Biochemist: How does a nanobody grip a helical surface where small and greasy side chains lie among acids and histidines? The target is a bacterial 4,4'-diaponeurosporenoate glycosyltransferase.

Target sequence: MSNSTRFDLSVIIPARNEAALIGRTLDAVLASIADLHTFDPHTNVEVFVIDDASSDQTREIVYRYTEHHGVRLLVCKHSKAASARNIGVRVTSGRVLVFVDADTLMAPHTLRAIKQHCDVQGHQAGITRLVSLEGGLRAWAWWTFWEHVRRLPVPRAKAMPALMFCTRDAFEQFGPFDENVRIGEEWPILARVYHAHPHLFIYDRTIPAQTSSRRMELQPWGYARTLLKYVWAILHVSGRIEYTDRLRHTSHHGKEPT

Starting nanobody: QVQLVESGGGLVQPGGSLRLSCAASGFISSYDIFGWFRQDPGKEREFVAALFERFGYTAYADSVKGRFTISRDNAKNTLYLQMNNPKPEDTAVYYCARATLVGRGGAFRLYYYWGQGTQVTVSS

Here is the predicted structure of the unmutated complex.
């Protein structure tokens, strides 16, 4: 028996031990859906939380949204964030994929802007502006630095998305997320889209997303440790990205969509 | 039961101002979304402005942005639309709306409760 519901946008939220913020993250997603439906009431949006073996109250908080707001929850065994995101893609059917971290609050106009980017302007992938949820000077300096890096006109600089989007077609061509990488698993997709079609990649700085630096704030030397991890990932993950420069890749993906 | 009653419509000169009011009664939640829509004769209702009270966020149609302001008086449970610099194109019946986002089977929909409407005429 076929499911007749067709989704336009799939919001995928990987979560592990995010009880502090997951409720606010989901509220922001629902507000963005409501904003979208005010302007375009026929767009079908699905929301899937992929719980990666949380041991705190994360699932209990998400359950409040499954009963009252139609948010869907899938619980998986402990895995890497890349595996949770890939699972999210497999269980959803939207033409546009929106990945948002469980500690990131999207602006209310976010989903409407993403839909316009993909449906009207023809963009295949994009990232949004990141701002600090906590508001401290260190967090401000951190996100300001990475904002400048991400504006550089090079594929390797398209890094650090707490919120990213791509079309399902682009994900099929340039994905999946690399499950063998601990940090930066989503960066190669962004870099590949930018390398192949730089005009179809968008960094929309008019869409702010508030993201938490709590983990960096709570750890000894947290910002420095995280910087070193990201430099390592840029050198080892982004430097090893295989770009498809050859057009003689005769696509043998005659797989019929199901 | 939620009831919405608009008032303050009437005739206004281009470049003037007019303030619409919407008195809400019945059960009201902080998760409710309140808005104004308008309808020309023979056309479908058109979005004008919305207030997402839980988030302190307002949204406006491009055609009214910068000229209209939505607000709410929590003490009086009254929604307002301040219409500054109205144009003849703004002539319509204006409806107050309350909306609830409902998710069912993973699909989300806004369900609206409507007022009866108030006529605004901008002289040409």

Structural biologist: It has to cover the nonpolar patches without stranding polar groups away from water. All structures and binding outcomes here are computed, not measured. Numbering is sequential along each chain, and every edit is in the nanobody.

Biochemist: Suppose we introduce p.Tyr31Ile in CDR1. What happens to binding?

Structural biologist: Predicted binding increases. Tyrosine has no steady partner, whereas isoleucine rests against target Leu30, probably a good match between aliphatic side chains. Ile31 joins the baseline, the best design so far.

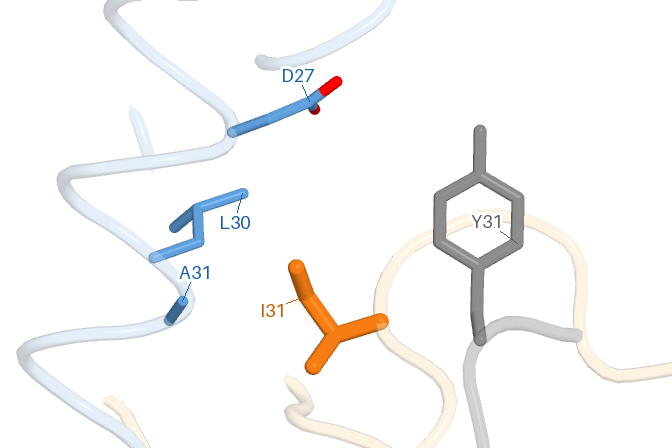
The p.Tyr31Ile edit near target Asp27, Leu30 and Ala31, with the old side chain gray, the new one orange and target residues blue. Only one of the repeated predictions is pictured each time, with dashes for its possible hydrogen bonds; the text follows the consensus of the predictions, so the two can differ.

Biochemist: For p.Gly106Tyr in CDR3, which way does binding move?

Structural biologist: Sharply downward, in the prediction. Glycine only grazes target Phe7, Val45, Glu46 and Gly70. Tyrosine leans on target Phe7 and Arg72, but our Ile31 loses its contact. The bulky ring may disturb how the nanobody sits, and the baseline stands.

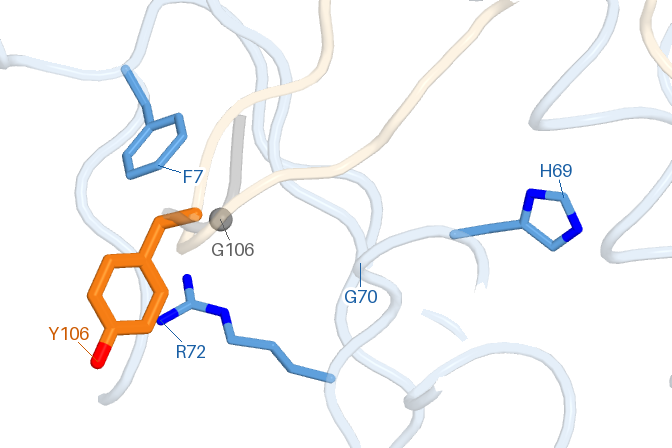
The p.Gly106Tyr edit with target Phe7, His69, Gly70 and Arg72.

Biochemist: Is p.Leu110Arg, also in CDR3, predicted to bind more strongly?

Structural biologist: No, far more weakly. Leucine lies against target Ala34 and His37, while the arginine variant has no reliable pose to inspect. A long, charged side chain presumably suits that patch poorly. Leucine stays.

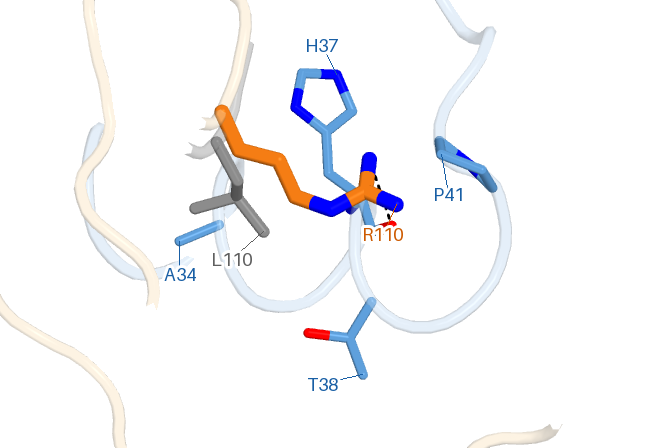
The p.Leu110Arg edit with target Ala34, His37, Thr38 and Pro41.

Biochemist: Say we make p.Phe52Arg/p.Leu101Trp, in CDR2 and CDR3. What happens?

Structural biologist: Predicted binding falls steeply, so neither is kept. Phe52 covers target Ala31, Ala34 and Asp35; arginine merely brushes Ala34. Trp101 retains target Ala34 and hydrogen-bonds to His37 and, through backbone, His69, but gives up leucine's contacts with Leu30 and Ile33. The nanobody shifts: its Phe27 finds new partners, its framework Phe47 leaves target Thr38 and Phe39, and its Arg54 loses a salt bridge to target Asp27. This round cannot apportion the blame.

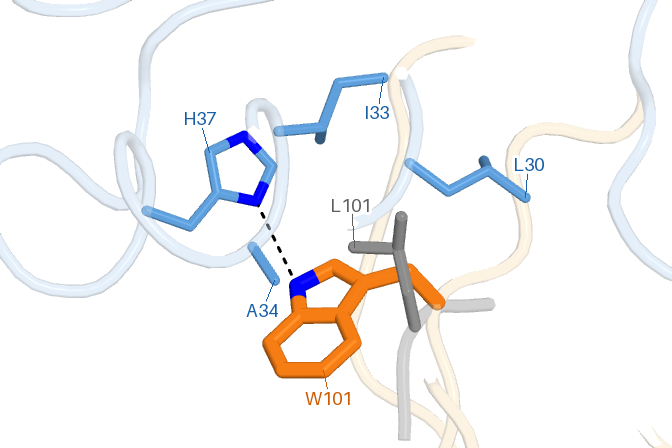
The p.Leu101Trp edit with target Leu30, Ile33, Ala34 and His37.

Biochemist: And the direction for p.Gly106Ser/p.Leu110Arg?

Structural biologist: Far downward, as computed, and both are dropped. No trustworthy pose replaces glycine's light touch and leucine's packing. Arg110 alone already causes such a loss, so this says little about serine.

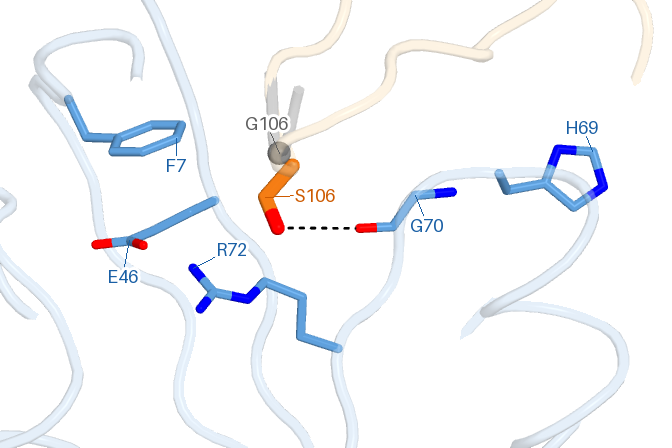
The p.Gly106Ser edit with target Phe7, Glu46, His69, Gly70 and Arg72.

Biochemist: Is p.Phe55Trp in CDR2 expected to bind more strongly?

Structural biologist: Yes, it appears to. Both rings contact target Asp27, Ala28, Ala31 and Pro108, so no new partner explains the gain. The broader indole may cover those small side chains more fully. Trp55 enters the baseline.

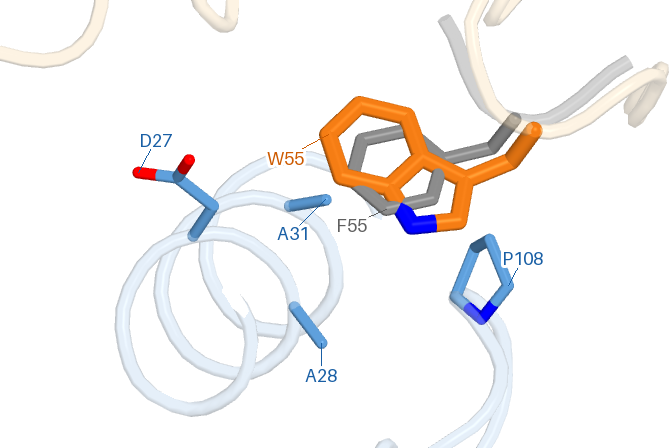
The p.Phe55Trp edit with target Asp27, Ala28, Ala31 and Pro108.

Biochemist: What happens if we introduce p.Arg54Met next door?

Structural biologist: Modelled binding decreases greatly. Methionine touches target Asp27 and Ala28 but cannot form arginine's salt bridge. Its neighbours also rearrange: despite some new contacts, our Trp55 leaves target Asp27 and Ala31, and our Tyr57 stops packing against target Asp35. That wider disturbance may be the cost. Arginine stays.

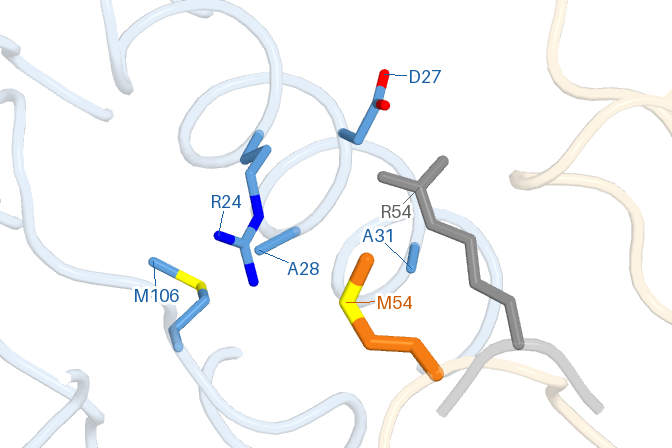
The p.Arg54Met edit with target Arg24, Asp27, Ala28 and Ala31.

Biochemist: Which way does p.Gly106Trp/p.Phe108His take binding?

Structural biologist: Downward, by the prediction. Trp106 settles against target Arg72. Phe108 contacts target Leu30, Ile33, Val47, His69 and Gly70; histidine packs only with Ile33, while hydrogen-bonding to the backbone of Val45 and His69. Either bulk at 106 or lost packing could matter, and neither edit is retained.

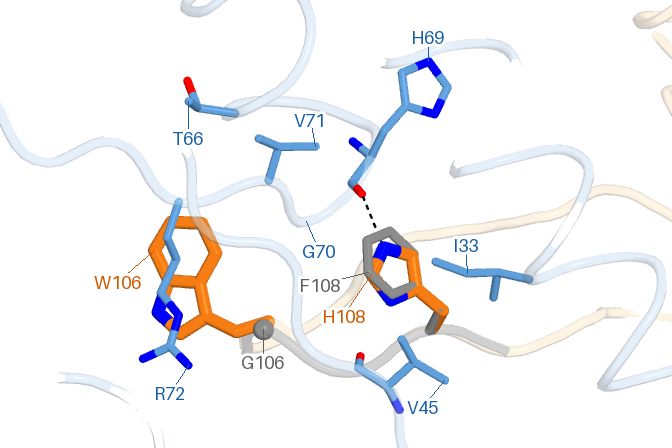
The p.Gly106Trp/p.Phe108His edits with target Ile33, Val45, His69 and Arg72.

Biochemist: Is p.Arg54Asp predicted to bind more strongly?

Structural biologist: No, it appears comparable, leaving the baseline unchanged. Aspartate has no lasting target contact, and our Ile33 and Tyr57 lose touch with target Ala34 and His109, respectively. The salt bridge to target Asp27 therefore looks dispensable, and methionine's penalty more likely comes from unsettling its neighbours.

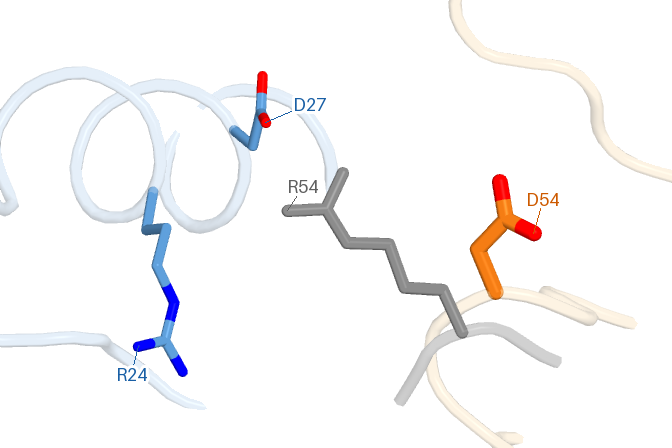
The p.Arg54Asp edit with target Arg24 and Asp27.

Biochemist: Suppose we make p.Thr100Asp/p.Ala107Arg in CDR3. What happens?

Structural biologist: Predicted binding increases, and both join the baseline. Neither residue at 100 holds a target contact. Ala107 skims target Phe7 and Val45, whereas arginine lies against Phe7 and hydrogen-bonds to Asn44 and the Thr5 backbone. Our Gly103 gains a backbone-to-backbone hydrogen bond with target His68, though our Ile33 and Phe108 shed some packing. Aspartate could act indirectly, so neither edit gets sole credit.

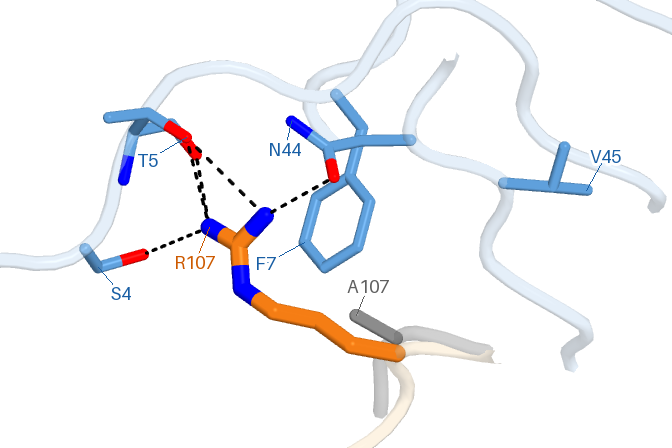
The p.Ala107Arg edit with target Thr5, Phe7, Asn44 and Val45.

Biochemist: What is the direction for p.Gly106Lys/p.Phe108His?

Structural biologist: No clear change is predicted, so neither is adopted. Lysine reaches target Phe7 and Arg72, bringing like charges close. His108 again trades packing for hydrogen bonds to the target backbone, and our Arg107 loses target Phe7 and Asn44. Histidine being tolerable here casts suspicion on the earlier Trp106, although the baselines differ.

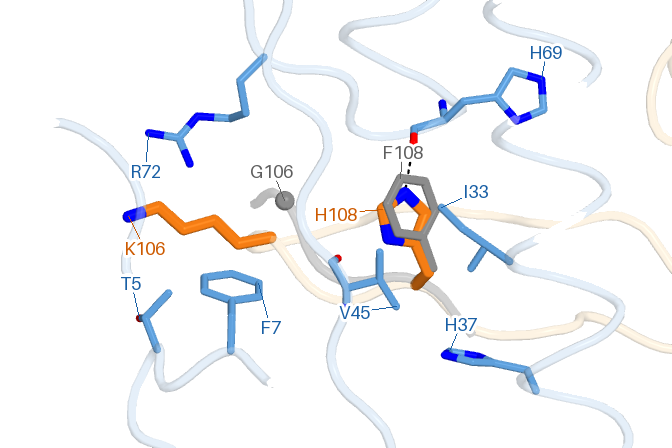
The p.Gly106Lys/p.Phe108His edits with target Phe7, Ile33, Val45, His69 and Arg72.

Biochemist: Is p.Arg107Val expected to bind more strongly?

Structural biologist: No, about equally, and arginine remains. Valine packs against target Thr5 and Phe7 without arginine's hydrogen bonds. Those bonds seem inessential, or the packing compensates.

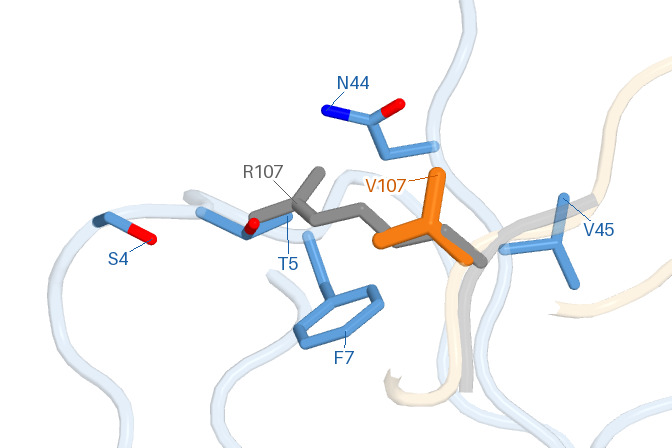
The p.Arg107Val edit with target Thr5, Phe7 and Asn44.

Biochemist: What happens with p.Gly106Ser on its own?

Structural biologist: Computed binding stays put, as does the baseline. Serine firms up glycine's faint contact with target Phe7 and hydrogen-bonds to Arg72, with no evident benefit. Its tolerance supports Arg110 as the trouble in their earlier pairing.

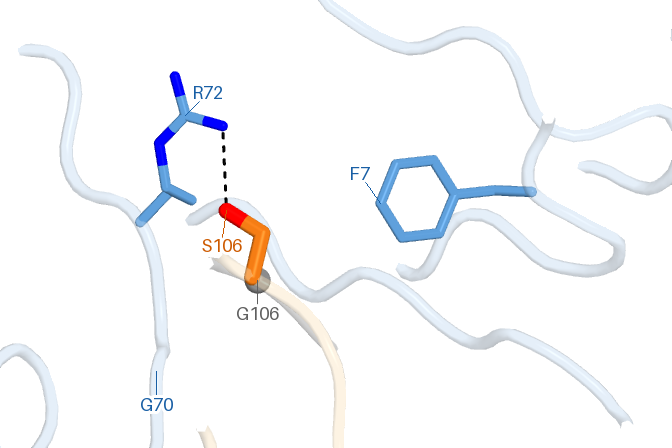
The p.Gly106Ser edit with target Phe7, Gly70 and Arg72.

Biochemist: Which way does binding go for p.Phe52Arg alone?

Structural biologist: Steeply downward, in the model. Arginine keeps target Ala31 and reaches Pro108 but abandons Ala34 and Asp35, while our Trp55 slips off target Asp27 and Ala31. Despite the nearby acid, this spot seems to prefer a flat, nonpolar ring. Phenylalanine stays, and this edit could account for the earlier loss without Trp101.

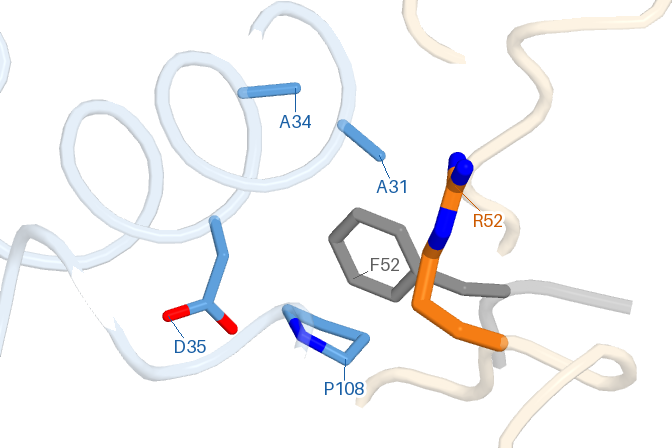
The p.Phe52Arg edit with target Ala31, Ala34, Asp35 and Pro108.

Biochemist: Is p.Phe108Leu predicted to bind more strongly?

Structural biologist: No, it looks comparable and is not carried forward. Leucine retains target Ile33 and His69 but loses Leu30, Val45 and Val47, and our Arg107 leaves target Phe7. The contacts do not explain why this costs so little.

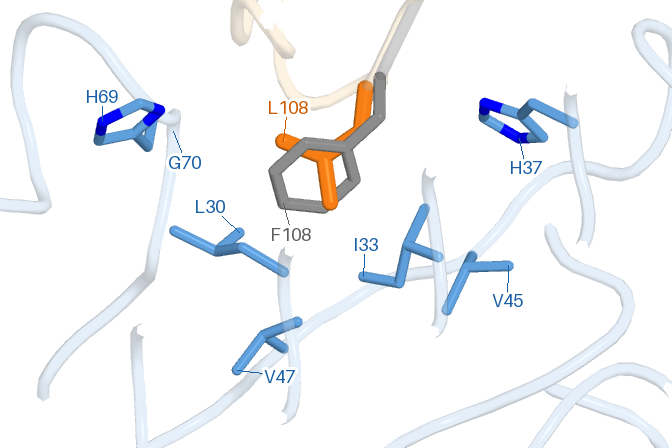
The p.Phe108Leu edit with target Leu30, Ile33, Val45, Val47 and His69.

Biochemist: Which design is best overall?

Structural biologist: The one carrying p.Tyr31Ile/p.Phe55Trp/p.Thr100Asp/p.Ala107Arg. It has a confidently modelled interface and is predicted to bind far better than the start.

Final nanobody: QVQLVESGGGLVQPGGSLRLSCAASGFISSIDIFGWFRQDPGKEREFVAALFERWGYTAYADSVKGRFTISRDNAKNTLYLQMNNPKPEDTAVYYCARADLVGRGGRFRLYYYWGQGTQVTVSS

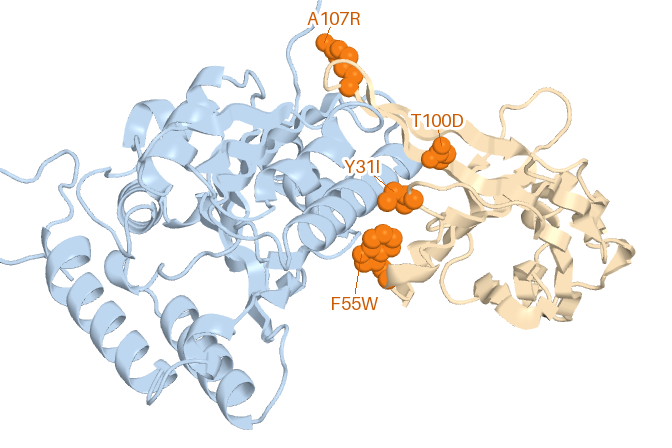
The whole final complex, with the target pale blue, the nanobody pale orange and side chains that differ from the start as orange spheres.

Biochemist: So what does this target want from a binder?

Structural biologist: The predictions favor nonpolar cover along its helix from Asp27 to Phe39. On the nanobody, that means aliphatic Ile31 against target Leu30, aromatic Phe52 and broad Trp55 over the target's alanines, and Leu110 beside target Ala34 and His37. Our Phe47, Tyr57, Ala59 and Leu101 also carry the interface, though none is tested alone.

They favor Asp100 with Arg107 as a pair, with valine also acceptable at 107. Position 108 packs against target Ile33 as phenylalanine or leucine, position 106 accepts glycine or serine, and position 54 takes arginine or aspartate. They argue against arginine at 52 or 110, methionine at 54, and bulky aromatic rings at 106.